Biochemist: The target is the formate dehydrogenase F4B subunit from Rhodobacterales: MSLAAQNQEDRLLSLASDLVDRTPEPPSFLGAGIMAAAALDLAHDSRSFARKLEIAHALVLRECVTLAEDLGLIEIDDRQDRSQRLFFRLSDLGRSRVSACVTG

The starting binder is: PSALEMLLELIDETVDEYLKDEKIKKEIKRRLKKAAKAGKSAAVLDVIYFLEDFDILGASDEEALNYAYYALYDAPND

Modelled complex:
């Protein structure tokens, strides 16, 4: 395993943990992981995230919908009809939550 | 029952609960059961999770069949 890949995963998990611990109305740990991946430019779609983290893609899809529709923490830019791959980015609120973890 | 028998039963129950088009239901069951018997249980479970969130994801029966196709195409064995 490369040191660079291990460092990226460590950064993702650390930020995800901070998002869960430090935000009001926090996302699930999976949701925080998705937000962290977007913030760190490690993944911008559900399939890439699912592959990187070895998580069932359908569980990532459900969490993306929760983050976008229930929590307003990400925005979904596109959904492919056949593969159901969702492309996402942090919303303004999501960026604010990440900034609070980095500066606090 | 065995893990395979439980998975085969879960396929039937989940497809029957969430999908409506009888032709699509028959085909997706066939593909999922073939994959389960071939030891591709992680991909089968991925499709099952997709079906369980069918309403939340806003998917059609045709999109469920397409999802199964993509999930199973190059699925690794157990």
């Amino acid at each position: 395993m490369s040191l660079a890949a291990q460092n990226q995963e460590d950064r993702l998990l650390s930020l995800a943990s901070d998002l869960v611990d430090r935000t009001p109305e926090p996302p699930s740990f999976l949701g925080a992981g998705i937000m962290a991946a977007a913030a760190l430019d490690l993944a911008h779609d559900s399939r890439s995230f699912a592959r990187k983290l070895e998580i069932a893609h359908a569980l990532v899809l459900r969490e993306c919908v929760t983050l976008a529709e229930d929590l307003g923490l990400i925005e979904i830019d596109d959904r492919q009809d056949r593969s159901q791959r969702l492309f996402f980015r942090l919303s303004d609120l999501g960026r604010s939550r990440v900034s609070a973890c980095v500066t606090g | 029952p065995s893990a395979l028998e439980m998975l085969l039963e879960l396929i039937d129950e989940t497809v029957d609960e969430y999908l409506k088009d009888e032709k699509i239901k028959k085909e997706i069951k066939r593909r999922l059961k073939k994959a389960a018997k071939a030891g591709k249980s992680a991909a089968v479970l991925d499709v099952i999770y997709f079906l369980e969130d069918f309403d939340i994801l806003g998917a059609s029966d045709e999109e469920a069949l397409n999802y199964a196709y993509y999930a199973l195409y190059d699925a690794p064995n157990d």

Structural biologist: All structures and binding effects here are computed, and would need experiments to confirm them.

Biochemist: What do the binder mutations F50I and E63R do?

Structural biologist: Predicted binding is sharply reduced, with no reliable pose. In the baseline, our best design so far, F50 on helix 3 rests against target L61 and Q84, and E63 on helix 4 lies near the like-charged target D81. Arginine could relieve that repulsion, but isoleucine may not replace the ring.

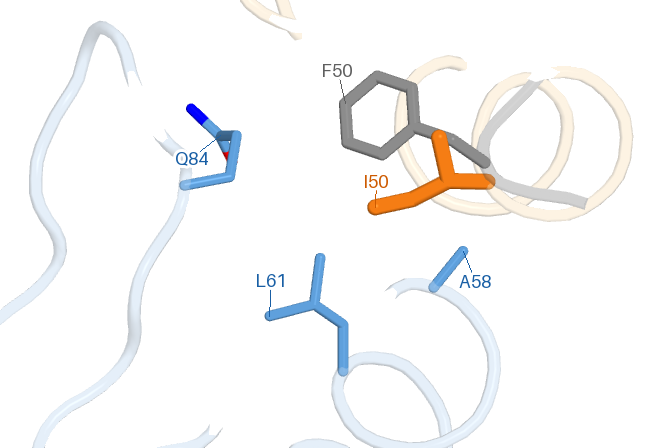
F50I overlaid on the earlier pose near A58, L61 and Q84, with the old side chain gray, the new orange and target residues blue. Here and below, any dashes link polar atoms that lie close in one sampled model; the description keeps to bonds found in a majority of the models.

Biochemist: And D46F with Y70Q?

Structural biologist: That mutant is far inferior by the score, and its placement is uncertain. D46 hydrogen-bonds to the target backbone at H57 and A58, which phenylalanine's side chain cannot do. Y70, on helix 4, lies against target R82 and S83. Either substitution could be responsible.

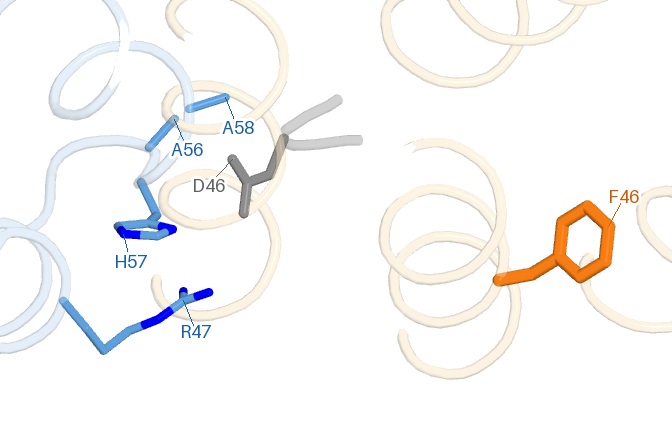
D46F overlaid on the earlier pose near target R47, A56, H57 and A58.

Biochemist: What about valine at both positions, D46V and Y70V?

Structural biologist: It is predicted to bind much worse, again without a dependable pose. Valine offers neither aspartate's hydrogen-bond acceptors nor tyrosine's broad surface.

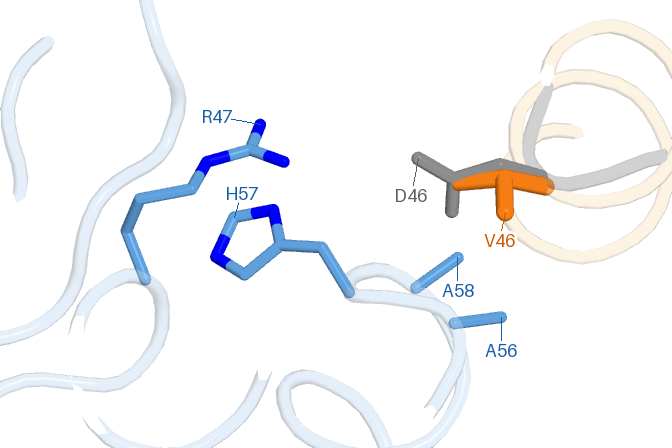
D46V overlaid on the earlier pose near target R47, A56, H57 and A58.

Biochemist: How does D53F with P76D fare?

Structural biologist: Predicted binding is greatly improved, making this the new baseline. Binder D53 forms a salt bridge with target R62. Phenylalanine gives that up but still touches R62 and adds A58 and L59, so covering this nonpolar patch may be worth more. Position 76 has no stable target contact either way, though P76D could contribute.

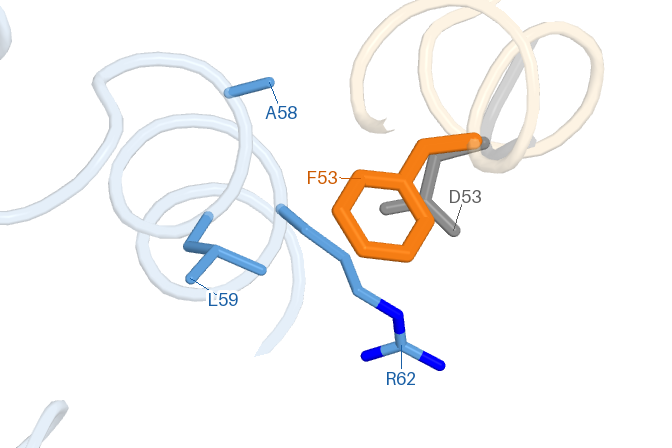
D53F beside target A58, L59 and R62.

Biochemist: What happens with E63P?

Structural biologist: It is predicted to be strongly deleterious. The repulsion from target D81 disappears, and binder D78 gains a salt bridge to target R51. However, binder F53 loses target A58, and binder L57 loses target L61 and its backbone hydrogen bond to R79. Proline may distort helix 4 and shift the interface.

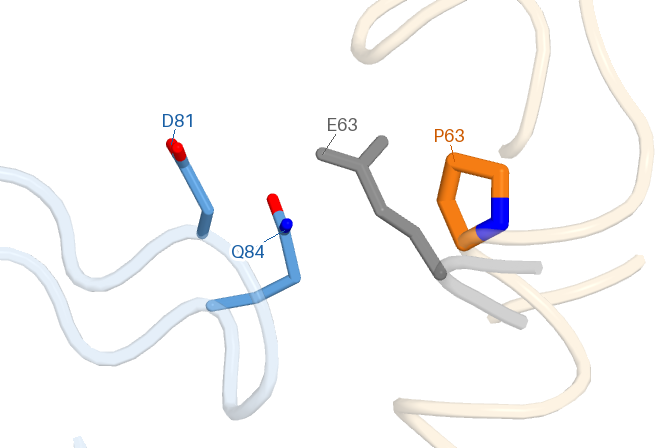
E63P near target D81 and Q84.

Biochemist: And F53L?

Structural biologist: It is far inferior by the score, with no trustworthy pose. Leucine is hydrophobic too, but perhaps lacks the ring's reach across target A58, L59 and R62. Size alone cannot explain it, since the starting design docks with aspartate here, possibly helped by its salt bridge.

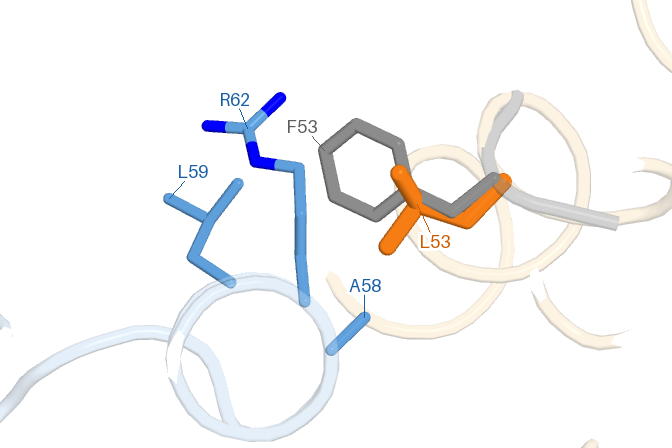
F53L beside target A58, L59 and R62.

Biochemist: What about Y49E with F50N?

Structural biologist: Predicted binding falls steeply, and no clear pose emerges. Binder Y49 covers target A56 and L59, while F50 meets L61 and Q84. Smaller polar side chains probably suit this largely nonpolar surface poorly.

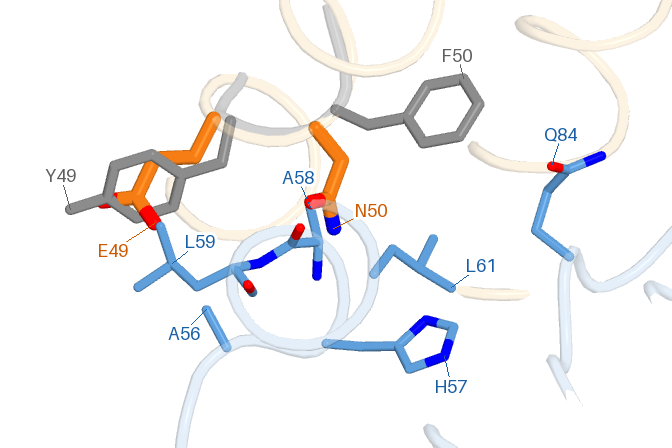
F50N and Y49E overlaid on the earlier pose near target A56, H57, A58, L59, L61 and Q84.

Biochemist: How about Y49M with L57I?

Structural biologist: This mutant is predicted to bind far worse and cannot be placed reliably. Methionine lacks Y49's flat face. Isoleucine branches closer to the backbone, which might disturb binder L57's fit against target L61 and its backbone hydrogen bond to R79.

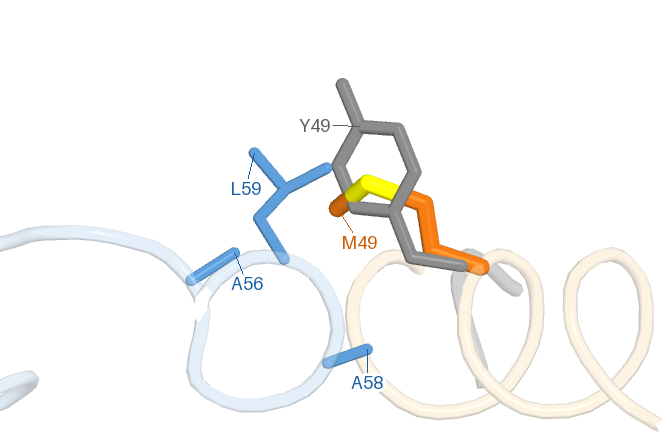
Y49M beside target A56, A58 and L59.

Biochemist: And D46H with I56Y?

Structural biologist: The pair is predicted to be highly deleterious, leaving the pose unresolved. Histidine may not reproduce D46's hydrogen bonds to the target backbone or its fit against A56 and H57. Binder I56 touches target V65 in this baseline, and tyrosine could be too bulky there.

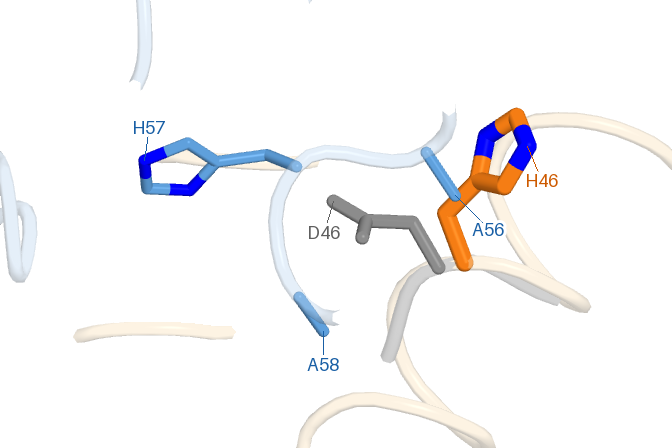
D46H overlaid on the earlier pose near target A56, H57 and A58.

Biochemist: What does F54M do?

Structural biologist: It is superior by the score and becomes the baseline. Neither side chain at this helix 3 position keeps contact with the target, so the contacts offer no explanation.

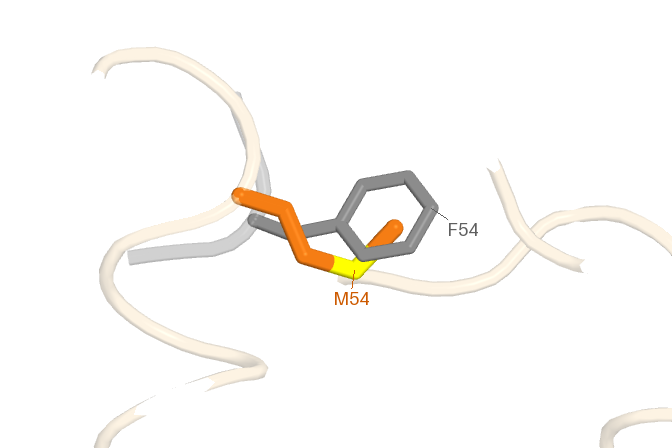
F54M, with no target residue close enough to draw.

Biochemist: What about D61E with N66D?

Structural biologist: Predicted binding is improved, and both mutations carry forward. On helix 4, binder N66 already touches target R82, and aspartate adds a salt bridge to it. Binder position 61 has no lasting target contact. The charge pairing is a plausible cause, but N66D is not tested alone.

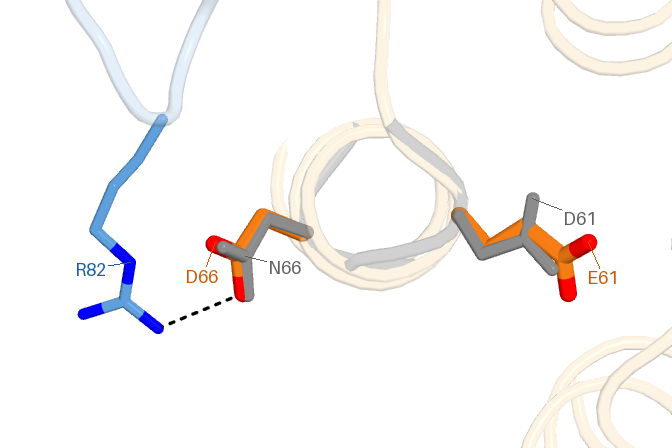
N66D and D61E, with target R82.

Biochemist: And F50L with D74K?

Structural biologist: That is predicted to bind much worse, with no credible pose. Leucine removes the ring against target L61 and Q84. Lysine puts a positive charge where binder D74 forms a salt bridge with target R47. Both could hurt.

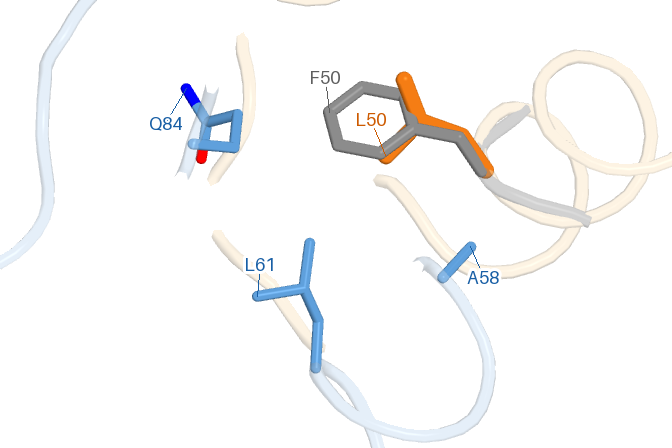
F50L overlaid on the earlier pose near target A58, L61 and Q84.

Biochemist: How does F53Q with L57D do?

Structural biologist: It is greatly inferior by the score, and its docking is uncertain. Glutamine replaces the ring over target A58, L59 and R62, while aspartate would bring a charge against target L61. Lost hydrophobic packing is the likely cost.

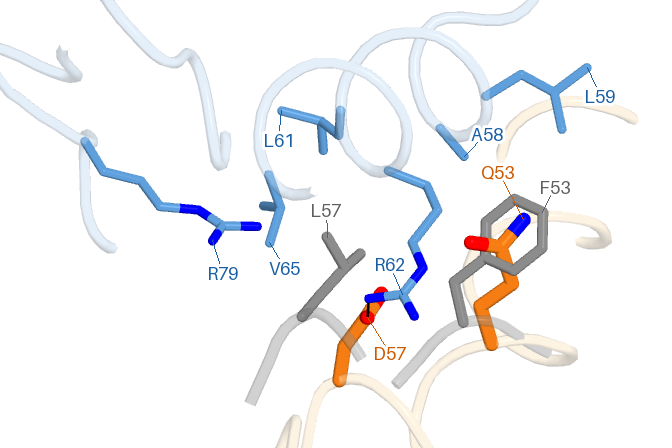
F53Q and L57D near target A58, L59, L61, R62, V65 and R79.

Biochemist: What about A3E with R31N?

Structural biologist: The pair is predicted to be beneficial and joins the baseline. These positions, on helices 1 and 2, make no persistent target contact. Elsewhere, binder F50 gains target A58, binder Y67 gains target S83, and binder D78 forms a salt bridge with target R85. The effect seems indirect, perhaps through a more negative binder facing an arginine-rich site.

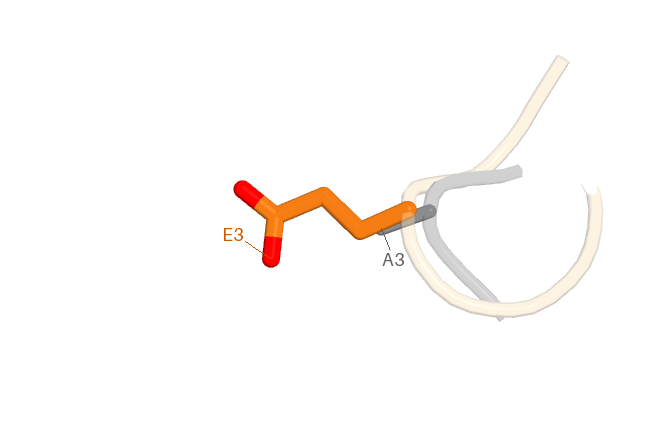
A3E, with no target residue near enough to show.

Biochemist: And E17K with K23E?

Structural biologist: Predicted binding is essentially unchanged, so the baseline stays. These positions, also on helices 1 and 2, have no regular target contact before or after, and the swap preserves net charge.

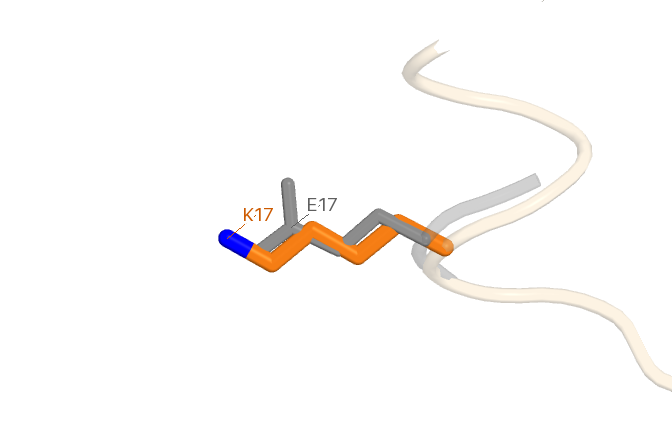
E17K, with no target residue within drawing range.

Biochemist: What does D66Q do?

Structural biologist: It is predicted to be about neutral and is not kept. In this baseline, D66 touches target R82 without the earlier salt bridge. Glutamine keeps that contact and adds a hydrogen bond, suggesting that a negative charge is not essential here.

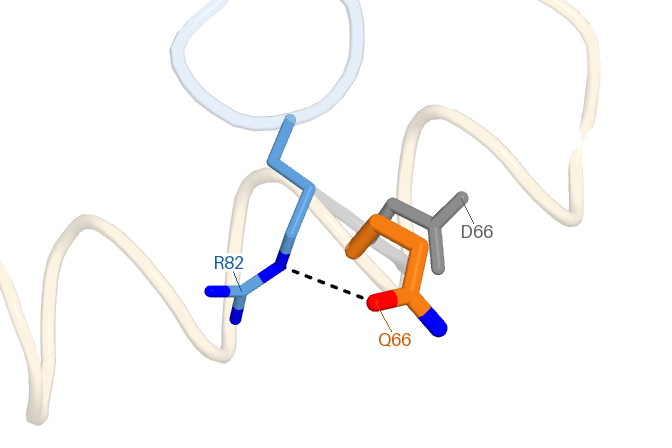
D66Q beside target R82.

Biochemist: Which design is best overall?

Structural biologist: The one carrying A3E, R31N, D53F, F54M, D61E, N66D and P76D, which is predicted to bind far better than the start, with a confidently modelled interface: PSELEMLLELIDETVDEYLKDEKIKKEIKRNLKKAAKAGKSAAVLDVIYFLEFMDILGASEEEALDYAYYALYDADND

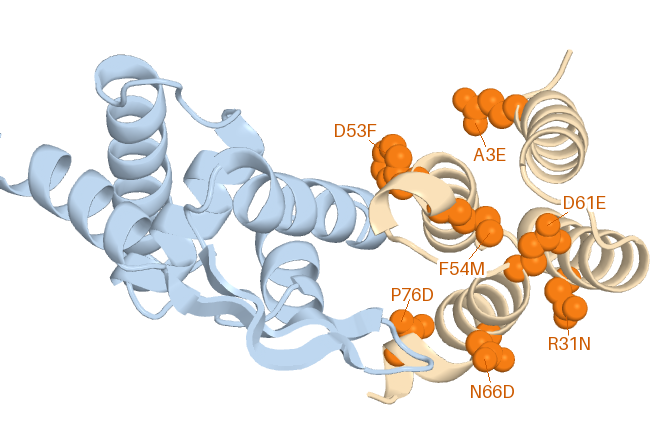
The final complex, with the target pale blue, the binder pale orange and side chains that differ from the start as orange spheres.

Biochemist: What does this target want from a binder?

Structural biologist: The predictions favor aromatic Y49, F50 and F53 on helix 3, covering target A56, A58, L59, L61 and R62. Beside them, hydrophobic I56 and L57 meet target R62 and L61, and aspartate at binder position 46 accepts hydrogen bonds from the target backbone at H57 and A58.

On helix 4, binder Y67 hydrogen-bonds to target H57 and touches S83 and Q84, while Y70 rests on S83. Aspartate or glutamine at binder position 66 suits target R82, and binder D78 pairs with target R85.

The predictions argue against proline at binder position 63 and leucine at 53. They also disfavor replacing D46, shrinking the other rings, or placing lysine opposite target R47, though that evidence comes from paired mutations whose individual effects remain unresolved.